Client: The target is the head-tail adaptor protein from Mycolicibacterium: MIGNDTITLIQHVQIGVDEFMVPIYDNVETTITGCSFQAGQPTEDTALMTTIVSATARVYMPVTAVTRTIKSTDQIKHAGLTYHVRGPIVIPTDLAGREDHVWCIAEWTAG

The starting minibinder is: SPSEEMERKVLKTLEHFRINIRYNARKYRETLREYREAVREGASEAYVRWLRRNLQNRLNNYRFAVAMFRLAERVLRMVRRRIREERARGLH

Predicted starting complex, target first:
């Protein structure tokens, strides 16, 4: 078990097509236990009349059929916030070639 | 007005981070309890180290949540000051 936290993964999945053969998508939520959610430092980019607040996190997850498929279009909900997955997932291997965990960067932005 | 819309967004953000603080505080207390039980019961060194790492991460996440809440509070004060100035000039 990588950690003692739980996250909700939100994936955009094609569920069909309409009568005009245009793809129909839905959000599929999967609860992932045994995670380590590691909050980073907040950042602030201030424009003259506005302030933009953002935060990043490193999210470590068990290797499963679902976590192998995480894409940069997906979202992660944790502790009342929804983060966007940034960049590709990373699946490091240990010295024996075993895949121990999946991790990614996730970003939340206010406004 | 745009400034009043910003105030509403910041108030919502404060509420989200209030929830975040409560979550991380709860998880910290839960992990601390588990850690103390593991030590008391003589659990393996590997398991105790794992709990200690999780406890450290919970503290980091809690500190992050508090920092974000305080940042949002600062933004709220700035936005409210702008609203007062706009109202004094008759801009609504």
């Amino acid at each position: 078990m990588i950690g003692n936290d739980t996250i909700t993964l939100i994936q955009h999945v094609q569920i069909g097509v309409d009568e005009f053969m245009v793809p129909i998508y839905d959000n599929v939520e999967t609860t992932i236990t045994g995670c380590s959610f590691q909050a980073g430092q907040p950042t602030e980019d201030t424009a003259l009349m506005t302030t933009i607040v953002s935060a990043t996190a490193r999210v470590y997850m068990p290797v499963t059929a679902v976590t192998r498929t995480i894409k940069s279009t997906d979202q992660i909900k944790h502790a009342g916030l929804t983060y966007h997955v940034r960049g590709p997932i990373v699946i490091p291997t240990d010295l024996a070639g075993r895949e121990d965990h999946v991790w990614c960067i996730a970003e939340w932005t206010a406004g | 007005s745009p400034s009043e819309e910003m105030e509403r967004k910041v108030l919502k953000t404060l509420e989200h981070f209030r929830i975040n603080i409560r979550y991380n505080a709860r998880k910290y207390r839960e992990t601390l309890r588990e850690y103390r039980e593991a030590v008391r019961e003589g659990a393996s060194e590997a398991y105790v180290r794992w709990l200690r790492r999780n406890l450290q991460n919970r503290l980091n996440n809690y500190r992050f949540a508090v920092a974000m809440f305080r940042l949002a509070e600062r933004v709220l004060r700035m936005v409210r000051r702008r609203i007062r100035e706009e109202r004094a000039r008759g801009l609504h």

Consultant: All structures and binding effects here are computed, not measured.

Client: The first design combines N54S and R74Y on the binder's second helix. N54 rests against the target's N4, while R74 has no steady contact. What happens?

Consultant: Predicted affinity decreases sharply, and no reliable pose emerges. Serine may be too short here, but the two effects cannot be separated.

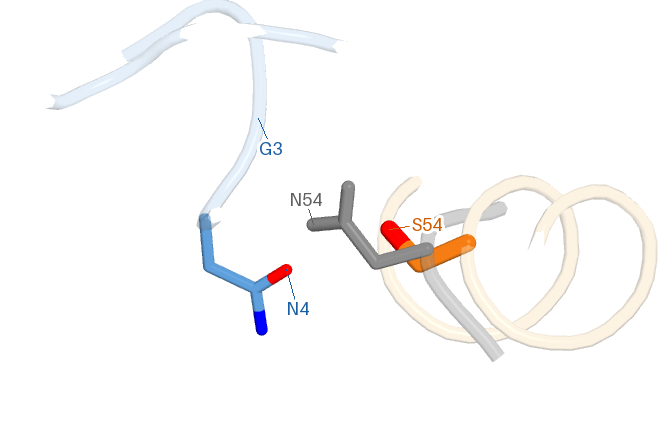
Binder mutation N54S near target G3 and N4, with the old side chain gray, the new one orange and target residues blue. Throughout, dashed lines are the polar contacts of just the one model drawn; only those that persist from model to model count as bonds in the text.

Client: What about N54A with R82M, replacing an arginine that grazes the target's M49?

Consultant: This is a much poorer predicted binder than the starting design. A54 hardly reaches target N4, and M82 has no steady partner. Lost contact around N4 may contribute.

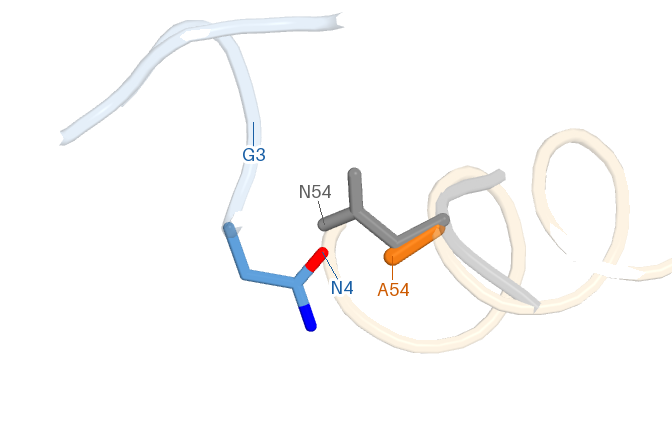
N54A near target G3 and N4.

Client: And R58K with F64A? On the second helix, R58 hydrogen-bonds to target N4 and forms a salt bridge with D5; F64 covers target A39 through P42 and A55.

Consultant: Predicted affinity increases, making this the running best. K58 keeps the salt bridge and one bond to N4. A64 makes little contact, but binder M68 and L71 gain contacts with target S54 and E44, respectively. Removing the ring may let the helix settle differently, though lysine could also contribute.

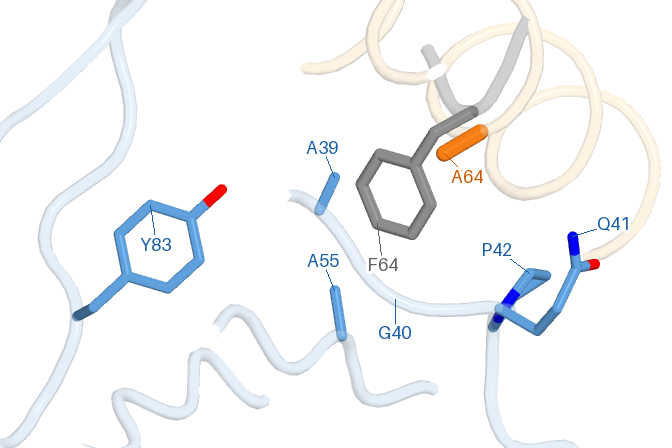
F64A near target A39 through P42 and A55.

Client: Next are N61M and M68L. N61 hydrogen-bonds to the backbone of target F37 and A39; M68 touches target P42, V53 through A55, and W108.

Consultant: The pair is predicted to be very damaging. M61 lies against that backbone stretch without bonding, and L68 retains only P42 and A55. Methionine cannot replace the amide's hydrogen bonds, a plausible cost.

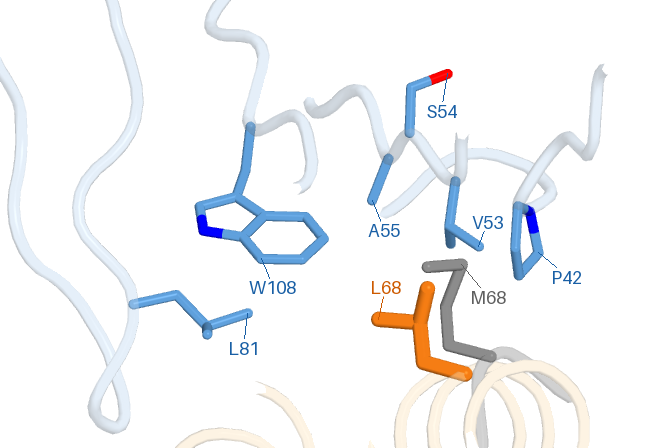
M68L near target P42, V53, A55 and W108.

Client: How about N54H and V75N? N54 now bonds to the target's N4 backbone, and V75 contacts target T51.

Consultant: This design is predicted to bind more weakly. H54 bonds to the backbone of target I2 instead, and N75 to that of T51. The new bonds apparently fail to offset what is lost around N4.

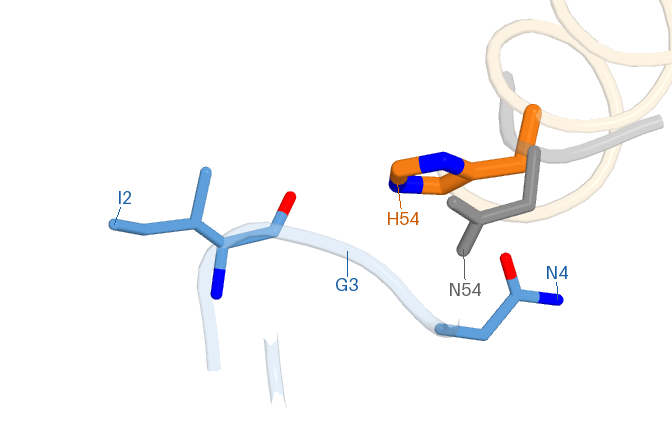
N54H near target I2, G3 and N4.

Client: Take N57M with L71Q. N57 hydrogen-bonds to target D5 and the F37 backbone; L71 leans on target E44 and V53.

Consultant: Predicted affinity is about unchanged. M57 contacts target Q38, while Q71 bonds to the target's T43 backbone. These may compensate for the lost interactions.

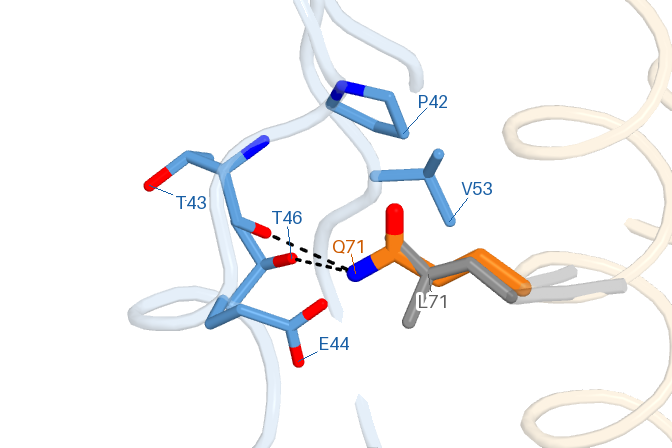
L71Q near target P42, T43, E44 and V53.

Client: And L71V with K9E, where the first helix just brushes target G111?

Consultant: Both are predicted to be tolerated. V71 preserves leucine's contacts, and E9 has no steady partner, suggesting this pose depends little on K9.

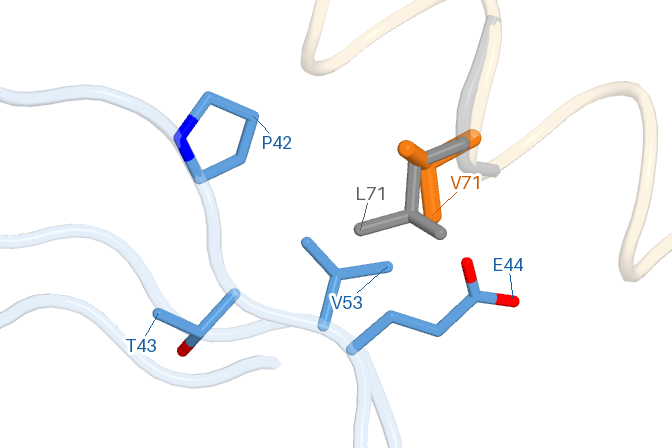
L71V near target E44 and V53.

Client: What about N54Q, at the contact with target N4, plus R74Q? R74 now forms a salt bridge with target E44.

Consultant: The design is a comparable predicted binder. Q54 still lies against N4, while Q74 loses the bridge, which therefore seems dispensable.

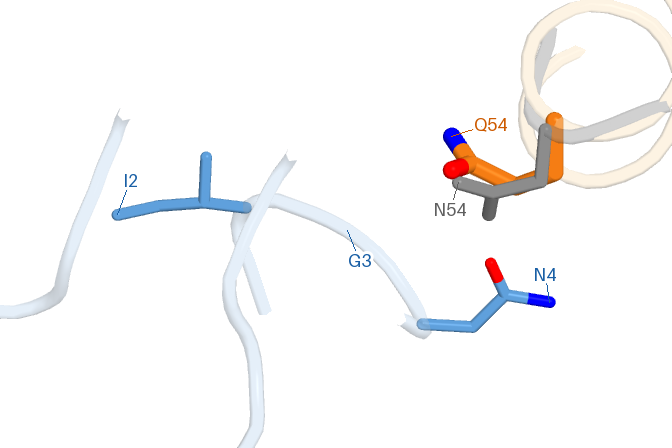
N54Q near target G3 and N4.

Client: Next come Y23P and N61Y. Y23, in the first helix, touches target A79; N61 bonds to the target's F37 and A39.

Consultant: Predicted affinity falls steeply, with no dependable pose. Proline can disrupt a helix, and tyrosine may be too bulky to reproduce asparagine's backbone bonds. Either could be responsible.

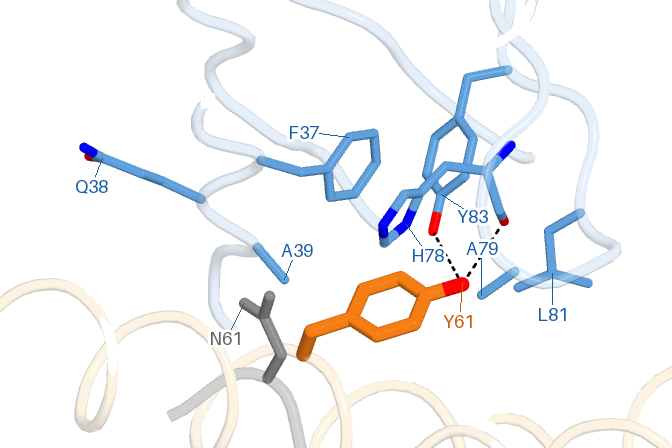
N61Y near target F37, Q38 and A39.

Client: Suppose N54Q, beside target N4, comes with V75K, beside target T51?

Consultant: The pair is predicted to be neutral. Q54 keeps the N4 backbone bond, and K75 rests on target I52. Glutamine's amide seems a workable substitute for asparagine's.

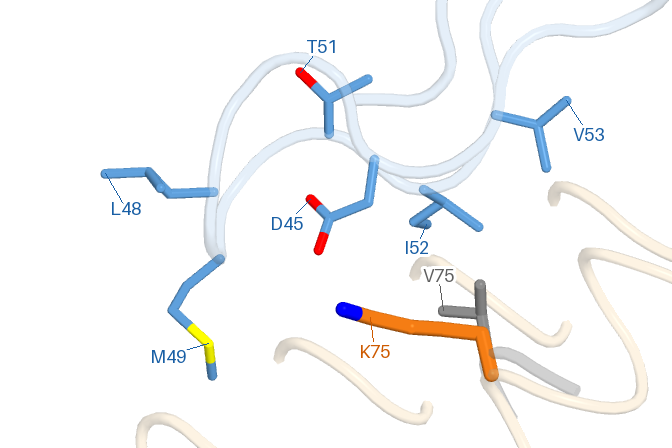
V75K near target T51 and I52.

Client: And N54S with K58F? Both original residues bond to target N4, and K58 also pairs with D5.

Consultant: Predicted affinity holds roughly level, but the pose shifts. S54 scarcely meets N4, F58 lies against it, and the first helix trades target L81 and W108 for M49, V53 and A110. That rearrangement may explain why a short residue at 54 is accommodated here.

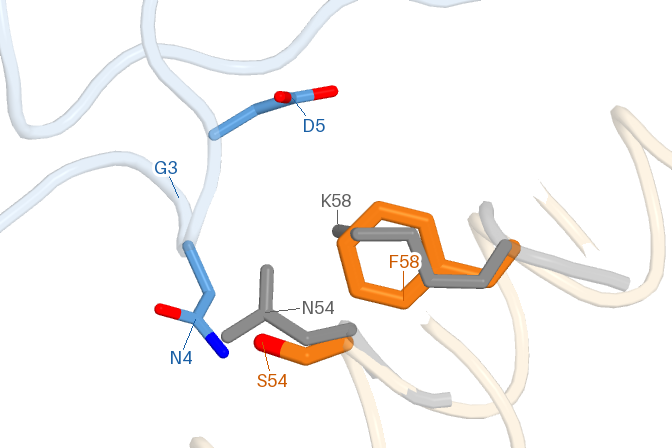
K58F and N54S near target G3, N4 and D5.

Client: What about W50F and A64F? W50 bonds to the backbone of target M1 and I2 and covers G3 and N4; A64 skims target A39 and G40.

Consultant: This design is predicted to bind far more weakly. F50 lacks tryptophan's ring NH and loses those bonds. F64 regains its old contacts, but binder N54 and N57 each lose a hydrogen bond. Both mutations may cost something.

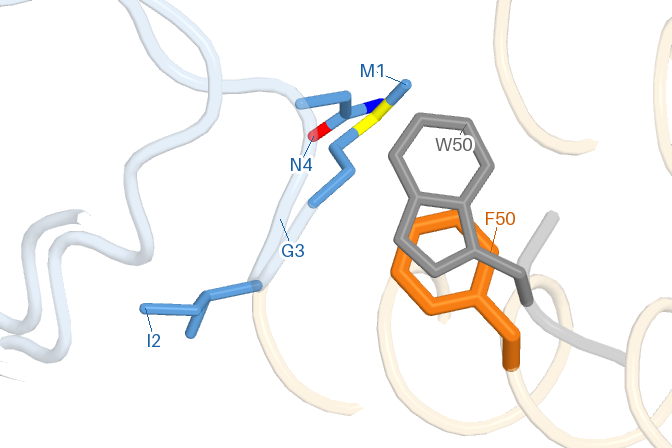
W50F near target M1 through N4.

Client: Next, L71F and R74E. Both original residues contact target E44, and L71 also touches V53.

Consultant: The pair is predicted to be tolerated. F71 spreads over target P42, T43 and V53, while E74 has no steady contact. Even charge reversal appears acceptable, perhaps because 74 is peripheral.

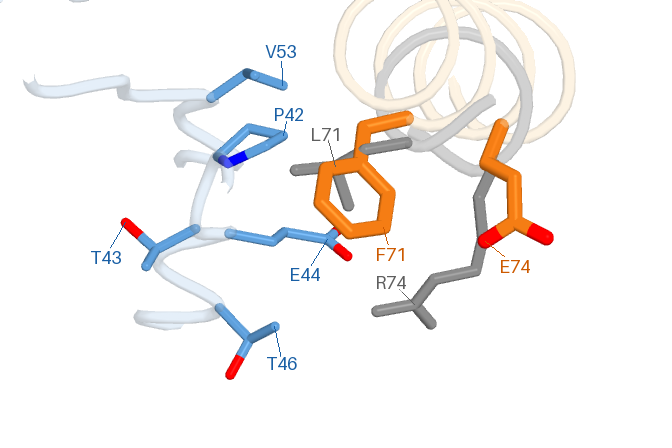
L71F and R74E near target P42 through E44 and V53.

Client: And N20F with N61E? N20, on the first helix, bonds to the target's A79 backbone, and N61 to its F37 and A39 backbone.

Consultant: Together they are expected to hurt. The pose shifts, with F20 against target F37, A39 and H78, and E61 bonding to target A39 and G40. Losing the F37 bond may matter, although the shift obscures the cause.

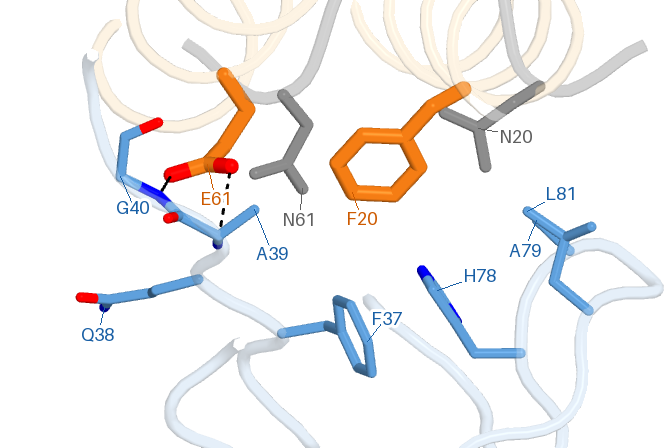
N61E and N20F near target F37 through G40 and H78.

Client: What about N20E with M68L? These replace the bond to target A79 and methionine's broad patch from target P42 to W108.

Consultant: This is a better predicted binder and becomes the running best. The pose shifts: E20 bonds to target Y83 and touches L81, L68 keeps only P42, and binder K9 and K12 reach target A110. The new first-helix contacts may explain the gain, but neither mutation is isolated.

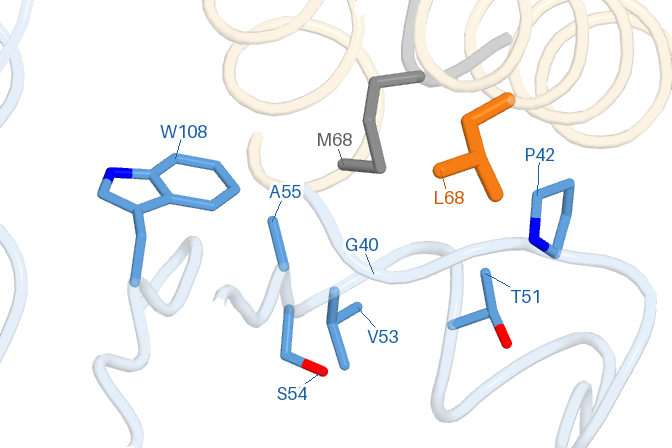
M68L near target P42, V53 and W108.

Client: From there, how do K27R and L71F fare? K27, on the first helix, bonds to the target's N4 backbone; L71 now contacts target L48 and I52.

Consultant: Predicted affinity barely moves. R27 keeps the bond, and F71 meets target T46, A47 and I52. Each seems to fill its predecessor's role.

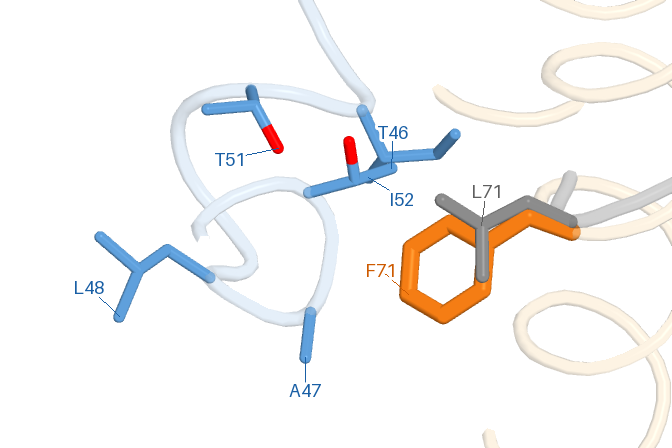
L71F near target T46 through L48 and I52.

Client: And H16F with L68A? H16 nestles among target A55, L81, Y83 and W108, bonding to Y83; L68 touches target P42.

Consultant: The design is predicted to bind about as tightly. F16 keeps all four neighbors without the bond, and A68 still reaches P42. Ring packing may be what matters at 16.

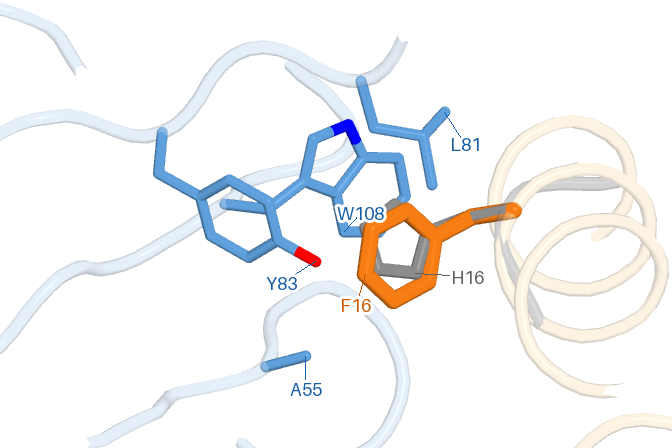
H16F near target A55, L81, Y83 and W108.

Client: What about A67G and M78L on the second helix? A67 grazes target P42, and M78 has no steady contact.

Consultant: They are expected neither to help nor to hurt. G67 loses its contact and L78 gains target M49, both probably marginal.

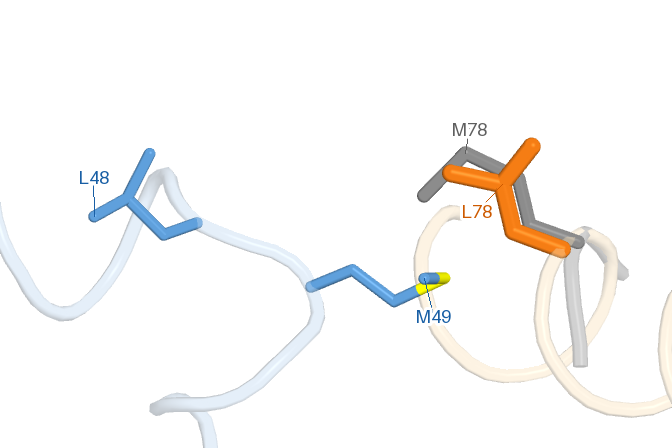
M78L near target L48 and M49.

Client: Which design is best overall?

Consultant: The one carrying N20E, R58K, F64A and M68L, a far better predicted binder than the start: SPSEEMERKVLKTLEHFRIEIRYNARKYRETLREYREAVREGASEAYVRWLRRNLQNKLNNYRAAVALFRLAERVLRMVRRRIREERARGLH

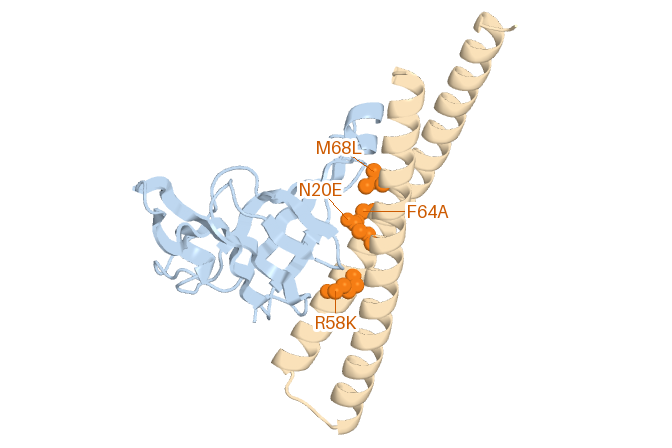
The final complex, with the target pale blue, the binder pale orange and side chains that differ from the start as orange spheres.

Client: So what does this target want?

Consultant: The predictions favor hydrogen bonds to its exposed backbone: tryptophan at binder position 50 for target M1, an amide at 54 for N4, and asparagine at 61 for F37 and A39. Lysine at 58 pairs with target D5, though phenylalanine is accommodated in a shifted pose.

They also favor a ring at binder position 16 against target L81, Y83 and W108, glutamate at 20 for Y83, and a small residue at 64. Binder positions 68, 71 and 74 accept several side chains.

The changes to avoid are replacing N61, shortening 54 on its own, proline at 23, and phenylalanine at both 50 and 64. Because every mutation comes paired, these individual preferences remain inferences.